# Designing a minibinder against a Spirosomataceae helix-turn-helix protein

A tryptophan, set on a strand near a cluster of glutamates, is the most distinctive residue of this site. The target is a helix-turn-helix protein from Spirosomataceae, and the binder is a 90-residue minibinder. Binding has not been measured, so every structure and effect described here is a computer prediction.

Target sequence: MKSKKDLIVDAQPVKEKSVIKLIVEGEEGSLWGRVEYENNLIVDEADSIEQLQKQMRQLLSDFHDLDSKSYEFVIEFDLTAFFIEFDFLKMTKIAELSGLNGSLVRQYATGKKHPSAKQAEKIENAVKQLAQQLSNVHIYAR

Starting binder sequence: QLEDAIESIAKMLPELDKKTKKLFLRALYVVFEVIFEKGDIDEETISFEVLEELVEEVFEQFINNKKKKRGHFVVNLNGVKEIVREVNRQ

Backbone model:
């Protein structure tokens, strides 16, 4: 039952959440995450970005008493991690959307080569373009 | 080459079990990525002595970490940054 005290605790300005960068790198089907926070580097491994985020929130709580509601992760993937997490994406189609060679994108996905900042931006823009296209889809039931 | 040097130094340290060693080596590579990304030390010219100091600093933290049984690693970067600062003063 809601008390009168709840009605009095009101209209304080909503505090903007802080942002913590979570860098995710892929190796042999695993995702490796790292967070740098207050001169500590936190490293962990998981099979999915969802699980990795849960583990990192727990570690930030355990080591820094950081309330998980006080921040959001900004997640940065290397391309190996990206294709591990989004393994349903066809690399050749991502390369086509990016204006890049399919063999080159596969080399990025396996870690044999690393993209330049400009090449990473092309792939990111292609992924965002794909997301926009998917958001416009309507499935007709015949 | 850097990977070979790190592995050589790691063999000189007290032995770790397989899972703990995997986590330690990952933490080492991440520490080096952070310091090279910031440009504080040149990866192409880092001396073996400096590399050994950094590996030993991370290892010392690793053996003193009371929470390492969780399958994760937390590195305090203060000691790493002090080593980097001393190199840059030369």
């Amino acid at each position: 039952m809601k008390s009168k005290k709840d009605l009095i605790v009101d209209a304080q300005p909503v505090k903007e959440k802080s942002v913590i960068k979570l860098i995710v790198e892929g190796e042999e089907g695993s995702l490796w995450g790292r967070v740098e926070y207050e001169n500590n580097l936190i490293v962990d491994e998981a099979d999915s970005i969802e699980q990795l985020q849960k583990q990192m929130r727990q570690l930030l709580s355990d080591f820094h008493d950081l309330d998980s509601k006080s921040y959001e992760f900004v997640i940065e993937f290397d391309l190996t991690a990206f294709f591990i997490e989004f393994d349903f994406l066809k690399m050749t189609k991502i390369a086509e959307l990016s204006g890049l060679n399919g063999s080159l994108v596969r080399q990025y996905a396996t870690g044999k080569k690393h993209p330049s900042a400009k090449q990473a931006e092309k792939i990111e823009n292609a992924v965002k373009q794909l997301a926009q296209q998917l958001s416009n889809v309507h499935i007709y039931a015949r | 080459q850097l990977e070979d040097a790190i592995e050589s130094i790691a063999k000189m340290l007290p032995e770790l079990d397989k899972k703990t060693k995997k986590l330690f080596l990952r933490a080492l590579y991440v520490v080096f990525e952070v310091i090279f990304e910031k440009g504080d030390i040149d990866e192409e010219t880092i001396s073996f002595e400096v590399l050994e100091e950094l590996v030993e600093e991370v290892f010392e933290q690793f053996i003193n970490n009371k929470k390492k049984k969780r399958g994760h690693f937390v590195v305090n970067l203060n000691g790493v940054k002090e080593i980097v600062r001393e190199v840059n003063r030369q």

The starting binder makes contact in two main regions. Its second helix lies across the target's sheet, meeting W32, R34, L41, V43 and several glutamates. Its strand and the start of its fourth helix run alongside target residues N39 to D44, pairing backbone to backbone and reaching L59 and F63 on a target helix.

Each step introduces mutations into the parent, meaning the best binder so far, and is judged against it.

## Step 1: V75T

V75T is predicted to be neutral. Binder V75 sits in the strand and forms a backbone hydrogen bond with target L41. Threonine keeps this bond and adds side-chain contact with L41. The two residues have nearly the same size and branched shape, which may explain the tolerance. The parent stays.

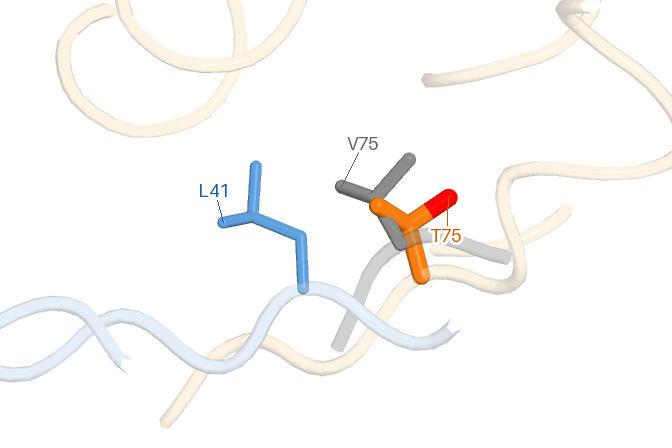
V75T beside target L41, with the old side chain in gray, the new one in orange and target residues in blue. Each close-up shows one of several predicted models, with close polar atoms joined by dashes; only those that persist from model to model count as bonds in the text.

## Step 2: V30S

With V30S, the binder is predicted to bind more tightly. The valine, in the second helix, rests against target R34, L41 and V43, whereas serine only grazes them. Meanwhile, binder E33 gains packing against target R34, and binder L77 against target N40. A smaller side chain may let the surrounding interface settle more closely. V30S is carried forward.

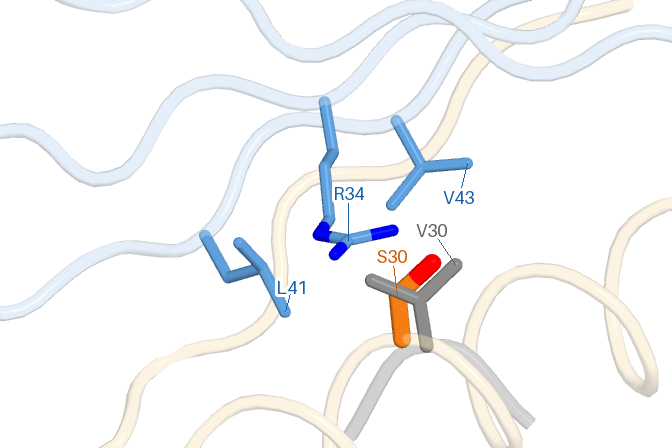
V30S with target R34, L41 and V43.

## Step 3: S30K/E37A

S30K/E37A is predicted to be strongly deleterious. In the parent, binder S30 lightly touches the target and binder E37 has no consistent contact. The mutant cannot be placed reliably on the target, so its contacts are unknown. A lysine near target R34 could be repelled, but losing the helical glutamate may also matter. Both mutations are dropped.

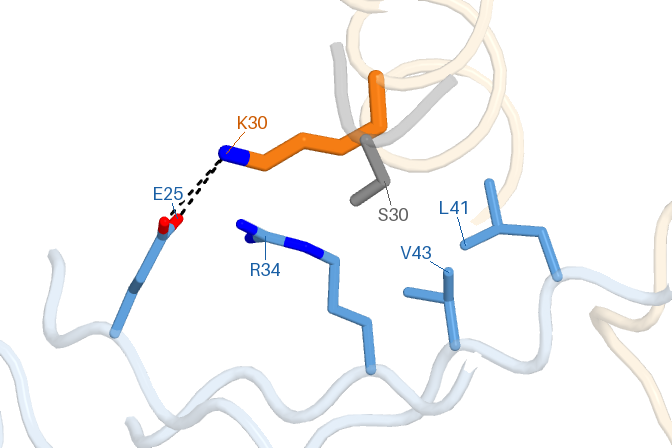
S30K with target E25, R34, L41 and V43.

## Step 4: S30K/N78L

Much weaker binding is predicted for S30K/N78L. Lysine presses against target R34 and L41, bringing two positive charges together. At the start of the binder's fourth helix, leucine still touches target N39 but cannot make the asparagine's hydrogen bond. Two poor results sharing S30K suggest that a long cationic side chain is unsuitable here, although neither isolates it. The V30S parent remains.

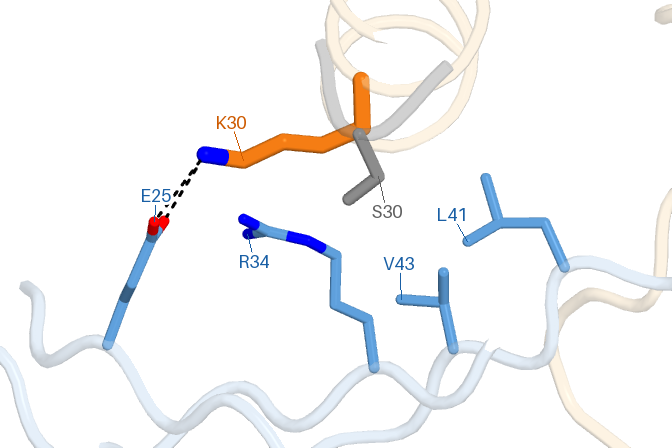
S30K with target E25, R34, L41 and V43.

## Step 5: S30P/G71S

The pair S30P/G71S is predicted to be beneficial. Proline packs against target R34, which serine only brushed. In the loop before the binder's strand, glycine makes little contact, whereas S71 hydrogen-bonds to target D44, a natural partner for a hydroxyl. Binder V34 also shifts its contact from target L41 to E36, and binder N78 loses its hydrogen bond to target N39. Either mutation could supply the gain, and both enter the parent.

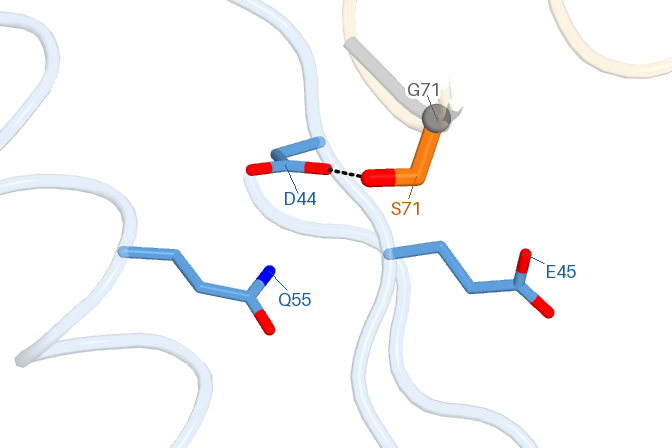
G71S with target D44, E45 and Q55.

## Step 6: K22S/V75H

The K22S/V75H mutant is predicted to bind far more weakly. Binder K22, in the second helix, forms salt bridges with target E27 and E28 and lies against W32. Serine retains only a hydrogen bond to E27. In the strand, histidine preserves the backbone bond to target L41 and adds side-chain contact. Lost charge pairing is a plausible cause, but the bulkier histidine could contribute. Neither is kept.

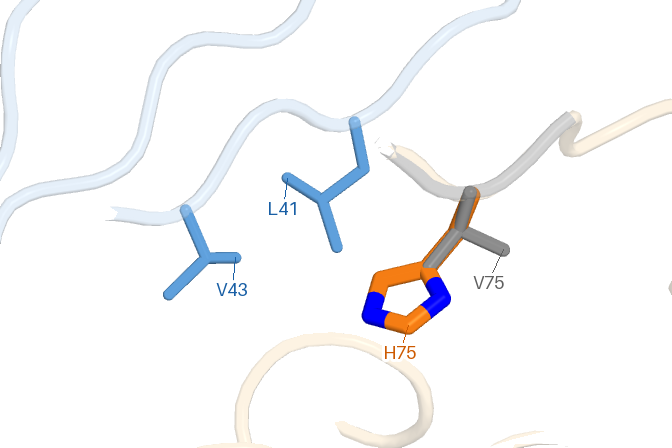
V75H with target L41 and V43.

## Step 7: L77V

L77V is predicted to be highly deleterious. Binder L77, at the start of the fourth helix, packs against target N39, N40 and L41 and makes a backbone hydrogen bond with N39. Valine keeps the N39 interactions but loses the other packing. It is probably too short to fill this space, and its branching near the backbone is less suited to a helix. Leucine stays.

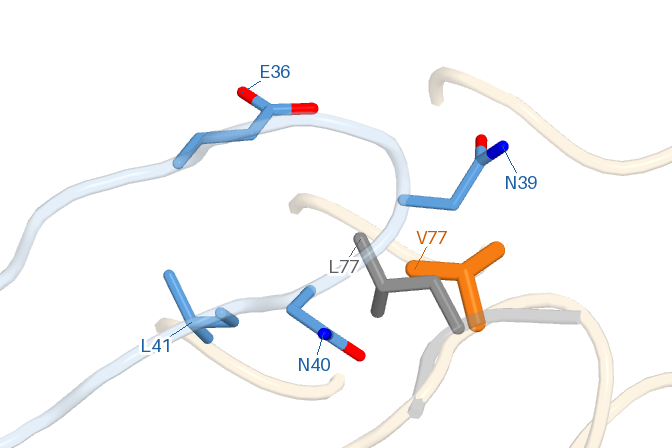
L77V with target E36, N39, N40 and L41.

## Step 8: A27H/E33Q

Predicted binding weakens with A27H/E33Q, both in the second helix. Histidine touches target V43, as alanine does. Glutamine replaces the salt bridge to target R34 with a hydrogen bond and packing. Despite new hydrogen bonds to target N39 and N40, binder S71 loses its bond to target D44, and binder F73 its backbone bond to target V43. Added bulk or lost charge could be responsible. The parent is unchanged.

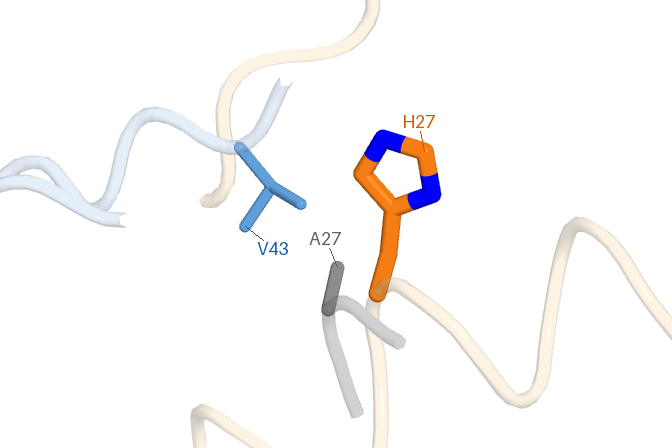
A27H beside target V43.

## Step 9: L23V

The single mutation L23V is predicted to be deleterious. Both side chains reach from the binder's second helix to target W32, so the contacts alone do not explain the difference. Leucine may cover the indole ring better, and it generally favors a helix more than valine does. L23 is retained.

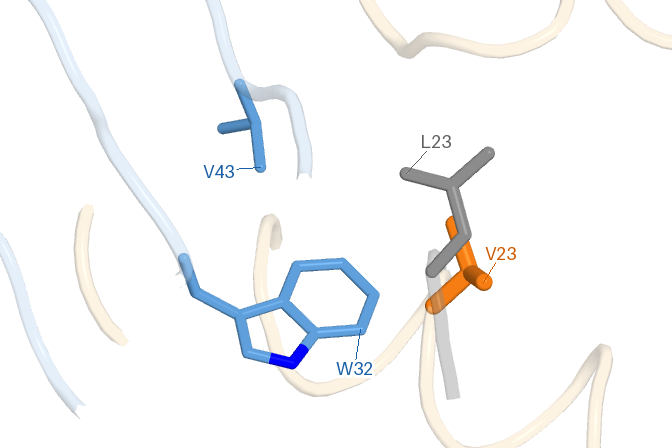
L23V with target W32 and V43.

## Step 10: V75I

V75I gives a binder that is predicted to bind more weakly. The backbone bond to target L41 survives, and hydrogen bonds to target N39 and N40 appear. However, binder A27 leaves target V43, binder S71 loses its bond to target D44, and binder E33 approaches the like-charged target E25. Together with the threonine and histidine results, this suggests little room for anything larger than valine, which stays.

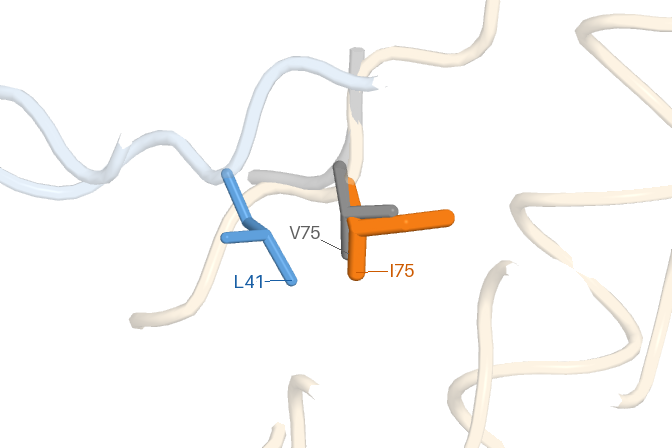
V75I beside target L41.

## Step 11: H72F/F73V

A deleterious effect is predicted for H72F/F73V in the binder's strand. Phenylalanine at 72 keeps the histidine's contacts with target D44 and L59 and also reaches F63. Valine at 73 preserves the backbone bond to target V43, though binder A27 no longer touches that residue. The original F73 ring might support the binder's own fold, but the two effects cannot be separated. The pair is discarded.

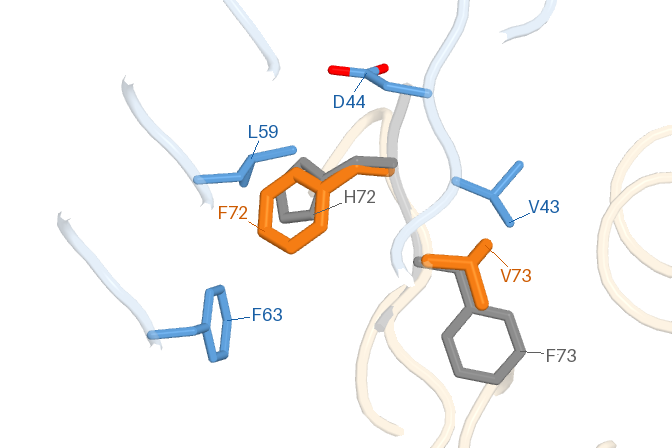
H72F/F73V with target V43, D44, L59 and F63.

## Step 12: L23I/P30N

L23I/P30N is predicted to bind much more weakly than the parent. Isoleucine makes scant contact with target W32, against which leucine packs. Asparagine keeps the proline's contact with target R34 and adds a hydrogen bond to it. Poorer coverage of the tryptophan would agree with step 9, although P30N may share the cost. Neither mutation is adopted.

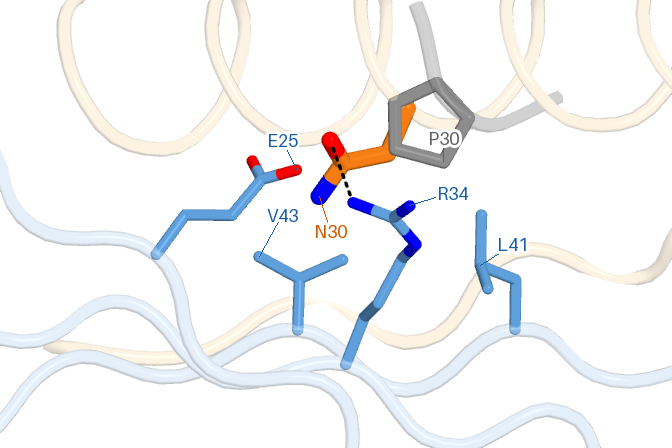
P30N with target E25, R34, L41 and V43.

## Step 13: V74F

For V74F, the predicted effect is strongly deleterious. Binder V74 points from the strand toward target N40, I42 and F63. Phenylalanine keeps I42 and F63 and reaches L59, but gives up N40, while binder A27 loses touch with target V43. The ring suits the largely hydrophobic surroundings chemically, yet may be too large for them. Valine remains.

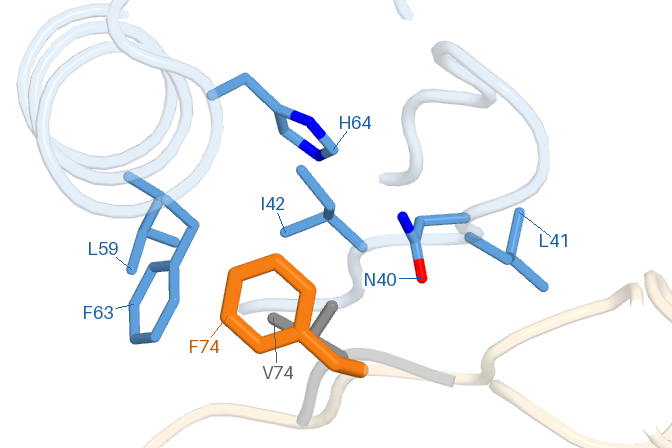
V74F with target N40, L41, I42, L59, F63 and H64.

## Step 14: F73Y

Adding a hydroxyl through F73Y is predicted to weaken binding. Tyrosine retains the strand's backbone bond to target V43 and also packs against it. The binder's second helix adjusts, with A27 moving from target V43 to W32 and V34 losing target E36. The hydroxyl may disturb how helix and strand fit together. The parent keeps F73.

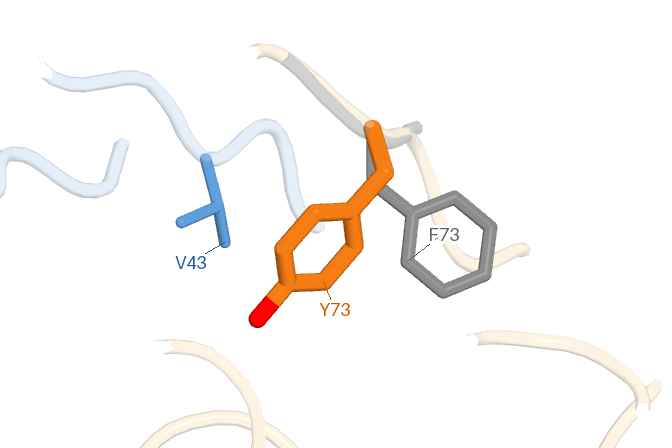
F73Y beside target V43.

## Step 15: R26V

R26V is predicted to be severely deleterious. From the second helix, binder R26 forms salt bridges with target E25 and E27 while lying against W32. Valine keeps only the tryptophan contact, and binder E33 now sits close to target E25. The arginine probably both anchors the helix and offsets the local negative charge, so hydrophobic contact alone is a poor substitute. R26 stays.

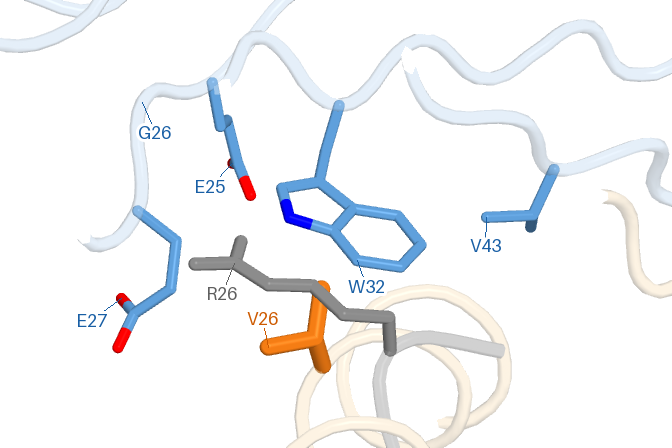
R26V with target E25, G26, E27, W32 and V43.

## Step 16: N78K

The prediction for N78K is neutral. In this parent, binder N78 touches target N39 without a hydrogen bond, and lysine does the same. The position appears to accept either polar side chain, with no evident reward for the added charge. The mutation is not carried forward.

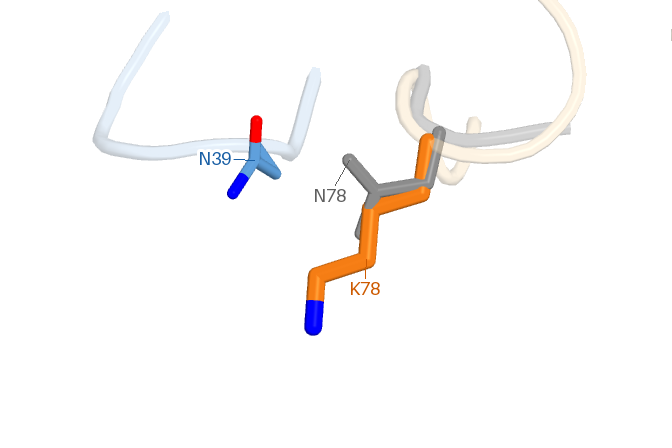
N78K beside target N39.

## Step 17: V34I

Tighter binding is predicted for V34I. In the binder's second helix, valine touches target E36. Isoleucine holds that contact and also reaches target L41, restoring a contact lost in step 5. Its extra carbon probably fills a small gap beside the hydrophobic leucine. V34I joins the parent.

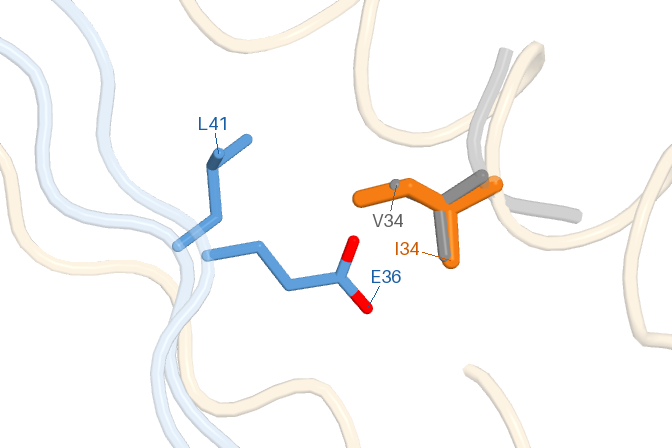
V34I with target E36 and L41.

## Step 18: L77F

L77F is predicted to leave binding about the same. Leucine now packs against target E36, N39, N40 and L41. Phenylalanine keeps only the packing and backbone bond with N39, but binder N76, N78 and K81 gain hydrogen bonds to target N40 or N39. These may compensate. Valine loses similar packing in step 7 at a large cost, so side-chain size may matter too. The parent keeps leucine.

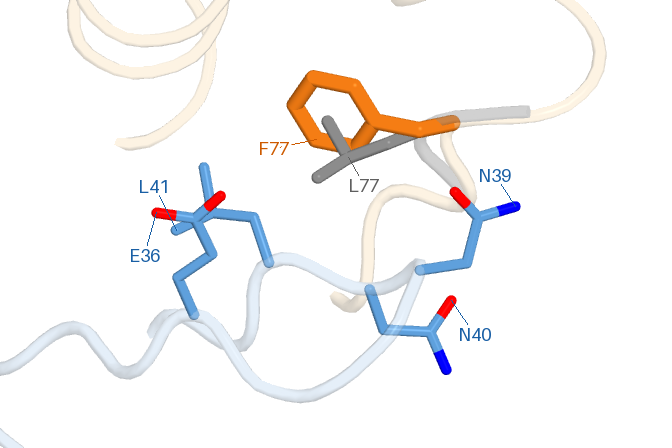
L77F with target E36, N39, N40 and L41.

## Step 19: P30S/V74I

Together, P30S/V74I are predicted to be deleterious. Serine keeps the proline's contact with target R34 and adds L41, while isoleucine meets target N40, I42 and F63 just as valine does. Binder E33 moves near target E25, which may introduce repulsion. The contacts offer little else to explain the decline, and neither mutation can be singled out. Both are dropped.

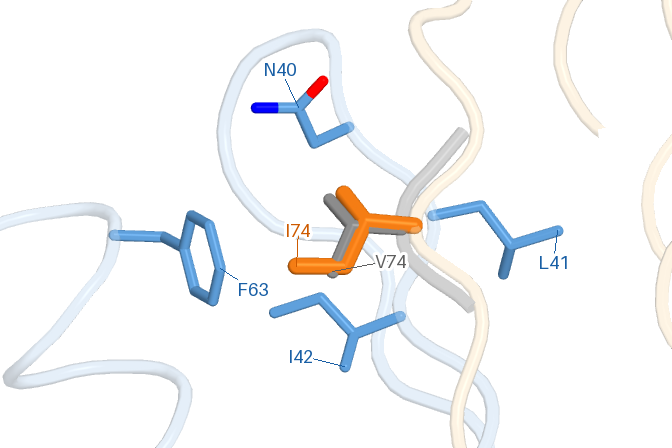
V74I with target N40, L41, I42 and F63.

## The resulting design

The best design comes from step 17 and carries V30P/V34I/G71S relative to the start. It is predicted to bind much more tightly than the starting binder, and its interface is modelled with confidence.

Final binder sequence: QLEDAIESIAKMLPELDKKTKKLFLRALYPVFEIIFEKGDIDEETISFEVLEELVEEVFEQFINNKKKKRSHFVVNLNGVKEIVREVNRQ

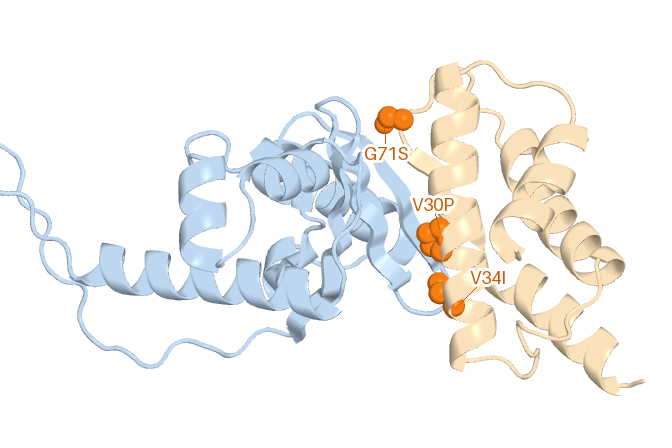
The final complex, with the target in pale blue, the binder in pale orange and side chains that differ from the start as orange spheres.

## What this target wants from a binder

Around target W32 and its neighboring glutamates, the predictions favor long, positive side chains and close hydrophobic packing. Binder R26 has the clearest support, with K22 probably playing a similar role. Leucine is preferred at binder position 23, where valine and probably isoleucine fit less well.

Near target R34, they favor a compact, uncharged residue at binder position 30. Serine improves on valine, and proline succeeds in combination with G71S, while the variants containing lysine or asparagine fare poorly. Binder E33 supplies a complementary charge to R34, and isoleucine at binder position 34 usefully spans target E36 and L41.

Along the target's strand, the favored design pairs the backbone of binder F73 and V75 with target V43 and L41, and offers the S71 hydroxyl to target D44. Position 73 prefers phenylalanine to tyrosine, position 74 suits valine, and position 75 accepts valine or threonine. Binder position 77 needs a substantial hydrophobic side chain, leucine or phenylalanine, whereas position 78 takes asparagine or lysine.

The predictions argue against removing positive charge from the acidic patch, placing it beside target R34, enlarging the binder's strand valines or shortening L77. They also show that an added contact is worth pursuing only if the rest of the interface can accommodate it.